Designing a nanobody against a Treponema toxin

The target is the toxin component of a Treponema toxin-antitoxin system: MMVVHGKFEWDSNKNEINIKKHGLSFDAILEVFNDPYFIEKIDIEHSTLKEERLIGIGSLNGFVIITIVYTERDRTRLISSRLATKKEEAFYYEQRKNFNC

The starting nanobody, numbered sequentially along its chain, is: EVQLVESGGGLVQPGGSLRLSCAASGVTLRIYAAGWFRQAPGKGREFVATHRILSSIARTNYADSVKGRFTISRDNAGNSVYLQMNSLRAEDTAVYYCLFVLQDDPDSWKLYFYWGQGTQVTVSS

Computed backbone of the complex, before any changes:
């Protein structure tokens, strides 16, 4: 069942899987997209010919770095989310320095 | 080589408006994001606004201190970025720097950062 939340949407079954697997509900991480240092790219590994997926890394509450897989339609559709790995977190902070000169 | 040219700064009274412009030339990679940062005397450079496009949906972010007063925009080609500043206050006085962030491939984490020279904005009676 599709849940709509402002500019975001998700399948409720995928949210339940994400909570079970990663301990994160999609509604709890939406502010990550408001992170001015959010970095994103095409997620080749999880893309198909019919659906281009994106992967992004951003901060929740200034301390927790979150990795999100999503696709863009009329709304941003969340697919999965987890805590960033240590490598991903290090990369995020390295890039953040470039925004501060 | 990438070159950024900022313009539109100046002296304005409190409550006034200014529009900053930044034009990029020599851009051969895709534009991942454009934005504005500012630096007041004796302070570090701080975030003001960004406009990011990776997919067809643009995302804008604003510092809390400028929300509702400042608006970032880009031209259709994306080689210029603008900052409309309304209801200016003394605390907005700073050198404003534009930033372009380029991405060599849409599936790459590698980003390239280019900063403008800065344009002075002074809000004073």
């Amino acid at each position: 069942m599709m849940v709509v939340h402002g500019k975001f949407e998700w399948d409720s079954n995928k949210n339940e899987i994400n909570i079970k697997k990663h301990g994160l509900s999609f509604d709890a991480i939406l502010e990550v997209f408001n992170d001015p240092y959010f970095i994103e790219k095409i997620d080749i590994e999880h893309s198909t010919l019919k659906e281009e997926r994106l992967i992004g890394i951003g901060s929740l509450n200034g301390f927790v770095i979150i990795t999100i897989v999503y696709t863009e339609r009329d709304r941003t559709r969340l697919i999965s989310s987890r805590l960033a790995t240590k490598k991903e977190e290090a990369f995020y902070y390295e890039q953040r320095k470039n925004f501060n000169c | 080589e990438v070159q950024l040219v900022e313009s539109g700064g100046g002296l304005v009274q409190p409550g006034g408006s200014l529009r900053l412009s930044c034009a990029a030339s020599g851009v051969t990679l895709r534009i991942y994001a454009a934005g504005w940062f500012r630096q007041a005397p004796g302070k570090g450079r701080e975030f003001v606004a960004t406009h990011r496009i990776l997919s067809s949906i643009a995302r804008t972010n604003y510092a809390d201190s400028v929300k509702g007063r400042f608006t970032i925009s880009r031209d259709n080609a994306g080689n210029s970025v603008y900052l409309q500043m309304n209801s200016l206050r003394a605390e907005d006085t700073a050198v404003y720097y534009c930033l372009f962030v380029l991405q060599d491939d849409p599936d790459s984490w590698k980003l390239y950062f280019y900063w403008g020279q800065g344009t002075q904005v002074t809000v004073s009676s």

All structures and binding outcomes here are computed predictions, and none has been measured.

1. S56I with L111R is predicted to improve binding, and this variant becomes the running best. In CDR3, L111 only grazes the target's I39 and Q95. The longer arginine packs against I39 and hydrogen-bonds to the backbone of target E40, which leucine's side chain cannot do. Binder R59 also gains a salt bridge to E40. Position 56 in CDR2 has no steady contact either way, so arginine is the likelier contributor, though it is not tested alone.

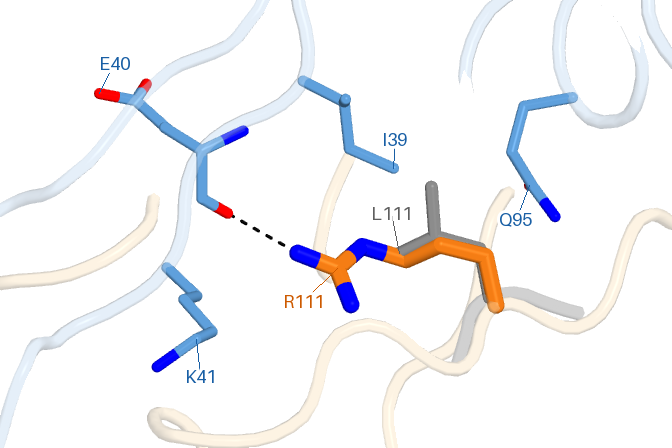
L111R beside target I39, E40, K41 and Q95, with the old side chain in gray, the new one in orange and target residues in blue. In every panel, a dashed line is a polar contact in that particular model; only those that persist from model to model count as bonds in the text.

2. L54I with I57T is predicted to be harmless but no help, so the running best stays. Both CDR2 positions keep their partners: 54 lies against the target's E40, K41, I42 and L54, and 57 against its E72. These spots seem to tolerate a similar hydrophobic shape and a smaller polar side chain, respectively.

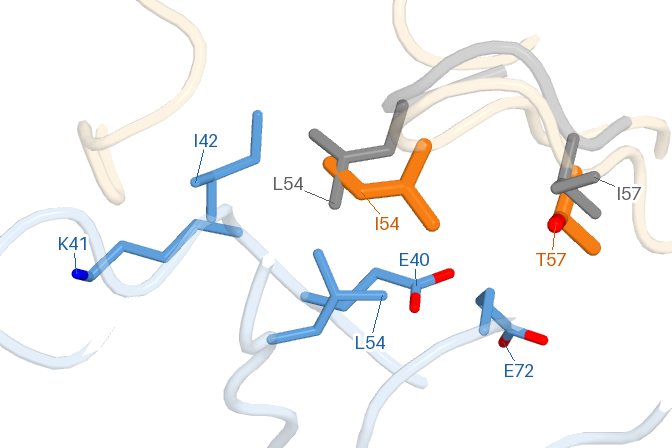
L54I and I57T with target E40, K41, I42, L54 and E72.

3. P106A and R111L together are predicted to impair binding severely and are dropped. No reliable complex emerges, leaving only the old contacts to interpret. In CDR3, P106 packs on target I42 and forms a backbone hydrogen bond with it, while R111 bonds to the E40 backbone. The starting design docks with L111, which casts suspicion on losing proline, whose rigid ring may hold the loop in shape.

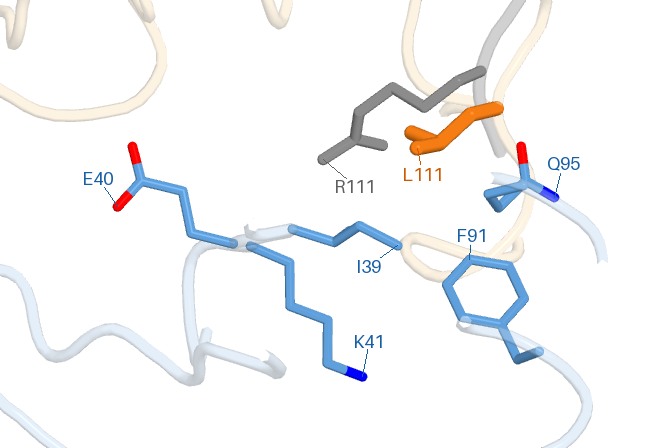
R111L with target I39, E40, K41, F91 and Q95.

4. Y32H with L54M is predicted to be very harmful and is not kept. The model cannot place this nanobody with confidence. In the running best, Y32 of CDR1 rests on target E40 and hydrogen-bonds to its backbone, with binder L54 packed alongside. Histidine may be too short to do tyrosine's job, but the more flexible methionine could share the blame.

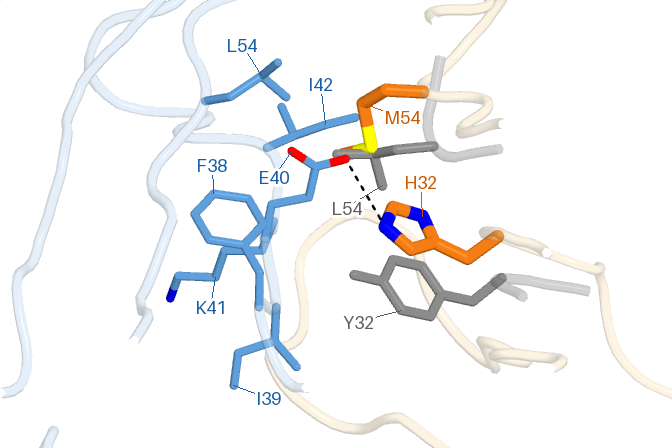
L54M and Y32H with target F38, I39, E40, K41, I42 and L54.

5. Combining R52I and P106V is predicted to weaken binding greatly, and the running best stands. R52 in CDR2 normally packs against target F38 and forms a salt bridge with E40. Isoleucine has neither the reach nor the charge for that double role, and valine removes the proline constraint beside target I42. Without a dependable docked structure, either explanation remains open.

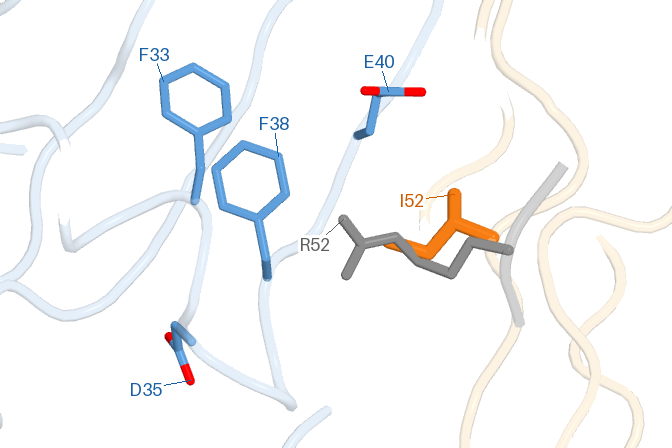
R52I with target F33, D35, F38 and E40.

6. R59F with D107L is predicted to impair binding, so neither is retained. R59 in CDR2 gives up salt bridges to target E40 and E72, and phenylalanine settles against K7, F8 and F33 instead. In CDR3, L107 touches target I42 and I44, but the backbone hydrogen bond from this position to K41 disappears. The added hydrophobic packing apparently fails to repay the lost polar interactions.

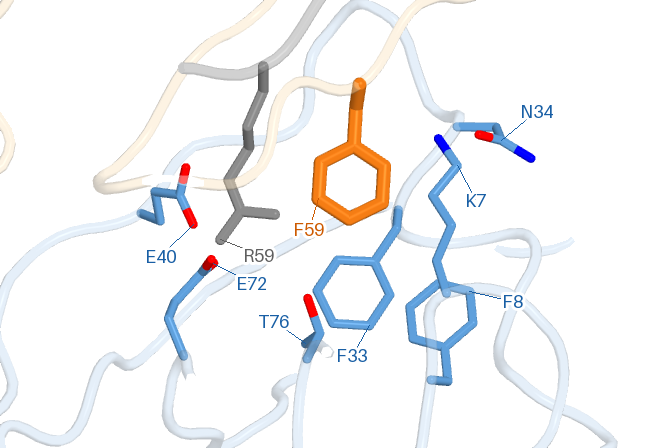
R59F with target K7, F8, F33, N34, E40, E72 and T76.

7. For R52I with S108A, the prediction is a large loss of binding, and the variant is discarded. Again there is no trustworthy pose. S108 in CDR3 only brushes target K41, whereas R52 engages both F38 and E40. Since R52I also appears in variant 5, losing the arginine is the more plausible cause.

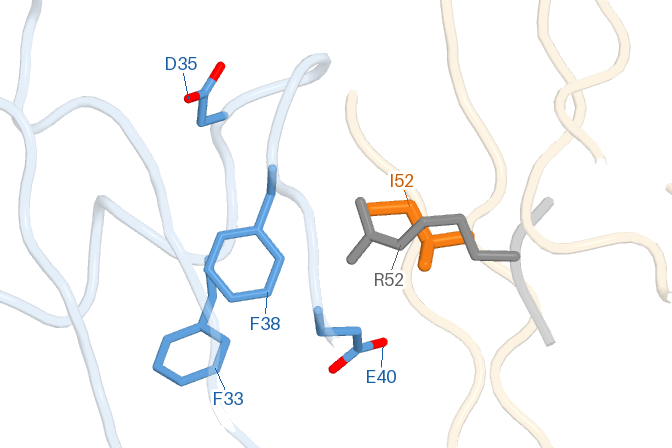
R52I shown against target F33, D35, F38 and E40.

8. A33L with D104E is predicted to improve binding greatly, and both changes enter the running best. A33 in CDR1 has no steady partner, but leucine reaches the target's F99, a helix residue already contacted by binder F37, L99, F113 and W115. It plausibly fills out this hydrophobic cluster. Binder Y32 also gains a hydrogen bond to the F38 backbone and I56 a backbone hydrogen bond with E72, although R59 lets go of E40. Position 104 in CDR3 makes no steady contact before or after, but an indirect contribution cannot be excluded.

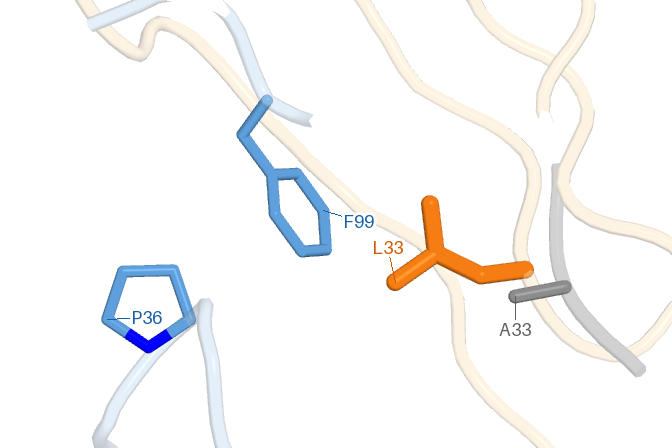
A33L with target P36 and F99.

9. T50I plus W109S is predicted to be very harmful, leaving variant 8 as the running best. W109 in CDR3 spreads its large ring over the target's I39, E40, K41, I55, I57 and F91. Serine hydrogen-bonds to K41 and touches F91 but is too small to cover the rest. In CDR2, I50 packs more closely on target P36 than threonine does, which seems poor compensation for uncovering so much hydrophobic surface.

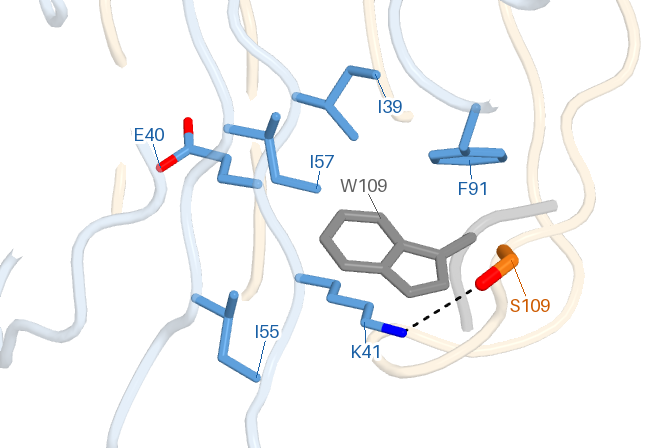
W109S with target I39, E40, K41, I55, I57 and F91.

10. Y32T with R52I is predicted to impair binding sharply and is set aside. Threonine loses tyrosine's hydrogen bonds to the backbone of target F38 and E40, keeping no steady contact. Isoleucine merely skims D35 and F38, without arginine's salt bridge to E40 or hydrogen bond to the F33 backbone. Both replacements look too short for this part of the target.

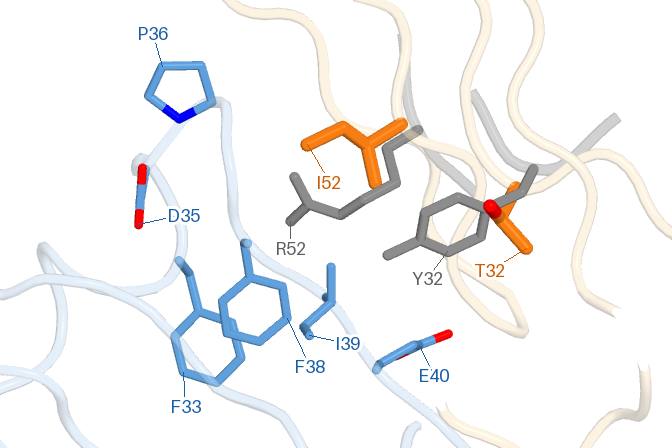
R52I and Y32T with target F33, D35, P36, F38, I39 and E40.

11. A large drop in binding is predicted for L99F with W109H, and neither is adopted. No credible complex is found. In CDR3, binder L99 packs against target F99, where a bulkier ring might crowd the cluster. Histidine at 109 is aromatic but smaller and more polar than tryptophan. As with serine, the result suggests that this patch needs a broad, mostly nonpolar surface.

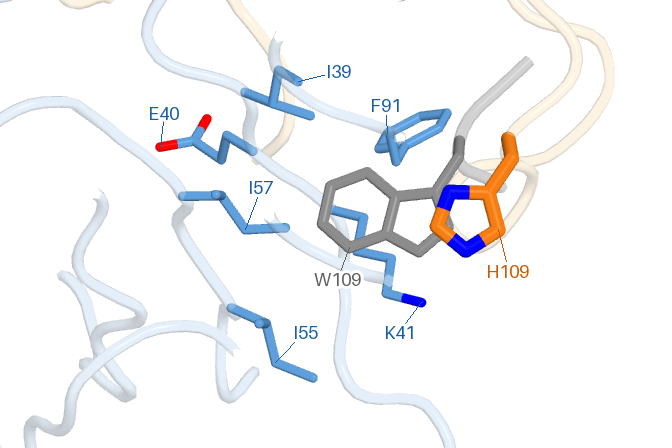
W109H with target I39, E40, K41, I55, I57 and F91.

12. R52W with L54R is predicted to be highly damaging to binding, so the running best is unchanged. W52 still packs on target F38 but loses the E40 salt bridge and the bond to the F33 backbone. R54 forms its own salt bridge with E40 while giving up contact with the target's K41 and L54. Binder L33 also leaves target F99. Supplying the charge from another position evidently does not rescue this pair.

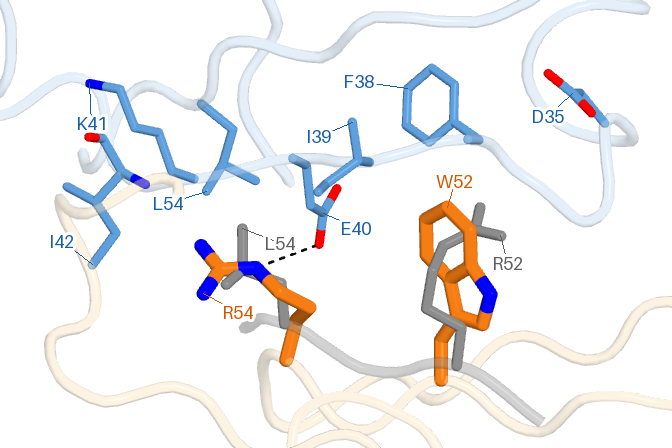
L54R and R52W with target D35, F38, I39, E40, K41, I42 and L54.

13. L33F and F113I together are predicted to impair binding heavily and are not carried forward. The new phenylalanine at binder position 33 still touches target F99. In CDR3, however, F113 packs on both N98 and F99, and isoleucine retains only N98. Binder Y32, F37 and R111 lose contacts too, suggesting that reshaping this cluster disturbs the wider fit.

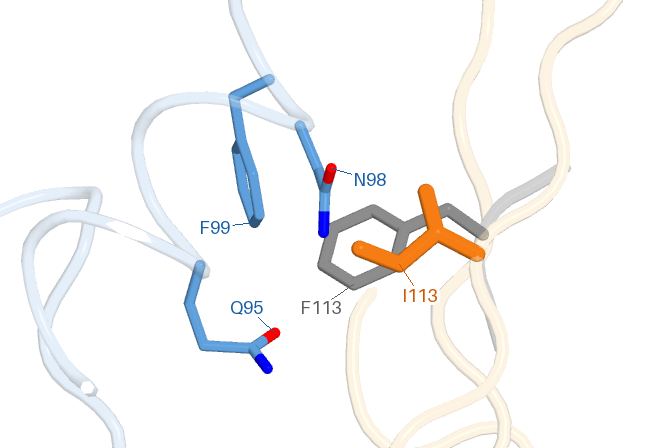
F113I with target Q95, N98 and F99.

14. L54F with F113I is also predicted to be very harmful and is dropped. Direct contacts explain little: F54 keeps leucine's partners and adds target I42, and this time I113 touches both N98 and F99. Elsewhere, binder L33 separates from target F99, and binder I56 and I57 lose their backbone hydrogen bonds with E72. The recurrence of F113I hints that the flat aromatic ring matters, though L54F may contribute.

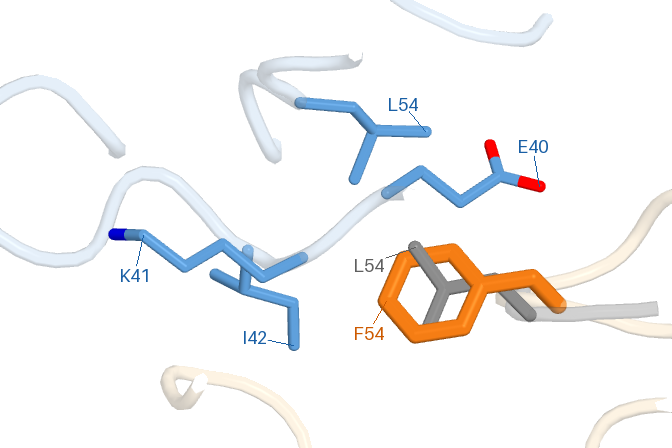
L54F with target E40, K41, I42 and L54.

15. R59I with D107L is predicted to reduce binding substantially, and variant 8 remains the running best. R59 packs on target F33, forms a salt bridge with E72 and hydrogen-bonds to T76, whereas isoleucine hardly reaches F33. L107 adds target I44 to the existing I42 contact. As in variant 6, extra packing at 107 does not appear to offset losing this arginine.

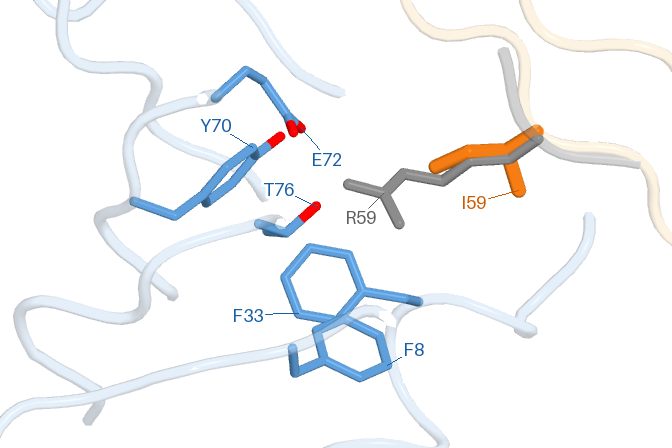
R59I with target F8, F33, Y70, E72 and T76.

16. D107L with R111V is predicted to be harmful and is not kept. L107 again touches target I42 and I44. Valine only grazes Q95, giving up arginine's packing on I39 and its hydrogen bond to the E40 backbone. That fits the benefit inferred for R111 in variant 1, although D107L is never tested alone and may carry its own cost.

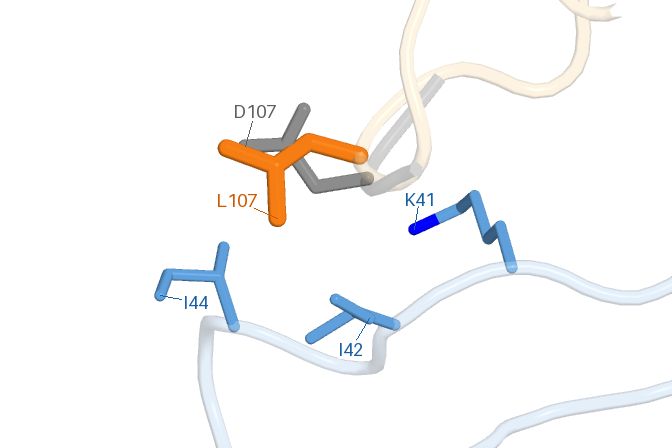
D107L with target K41, I42 and I44.

The best design overall is variant 8, which carries A33L, S56I, D104E and L111R and is predicted to bind far better than the starting nanobody: EVQLVESGGGLVQPGGSLRLSCAASGVTLRIYLAGWFRQAPGKGREFVATHRILSIIARTNYADSVKGRFTISRDNAGNSVYLQMNSLRAEDTAVYYCLFVLQEDPDSWKRYFYWGQGTQVTVSS

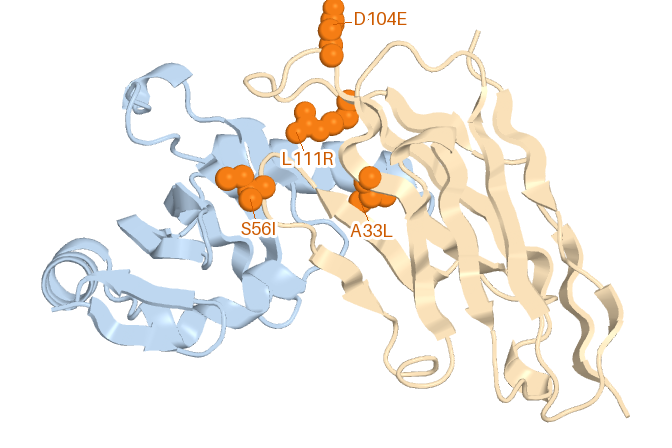
The final complex, with the target in pale blue, the binder in pale orange and side chains that differ from the start as orange spheres.

Because the changes come in pairs, the lessons for individual positions are inferences. Along the target's stretch from F38 to I42, the predictions favor long side chains that both pack and make polar bonds: Y32 and R111 reaching the backbone, and R52 pairing with E40. They likewise favor R59 beside target E72 and T76.

The hydrophobic surfaces call for well-fitted shapes. The predictions favor W109 across target I39, I55, I57 and F91, and P106 against I42. Around target F99, they favor leucines at binder positions 33 and 99 and phenylalanine at 113, supported by framework F37 and W115. Leucine or isoleucine suits binder position 54, and isoleucine or threonine suits 57.

The predictions argue against replacing the arginines at 52, 59 and 111 with hydrophobic residues, shrinking Y32, W109 or F113, removing P106, or enlarging the leucines at 33, 54 and 99. A new contact, such as leucine makes at 107, is not enough by itself. The favored designs add contacts from underused positions while keeping these anchors in place.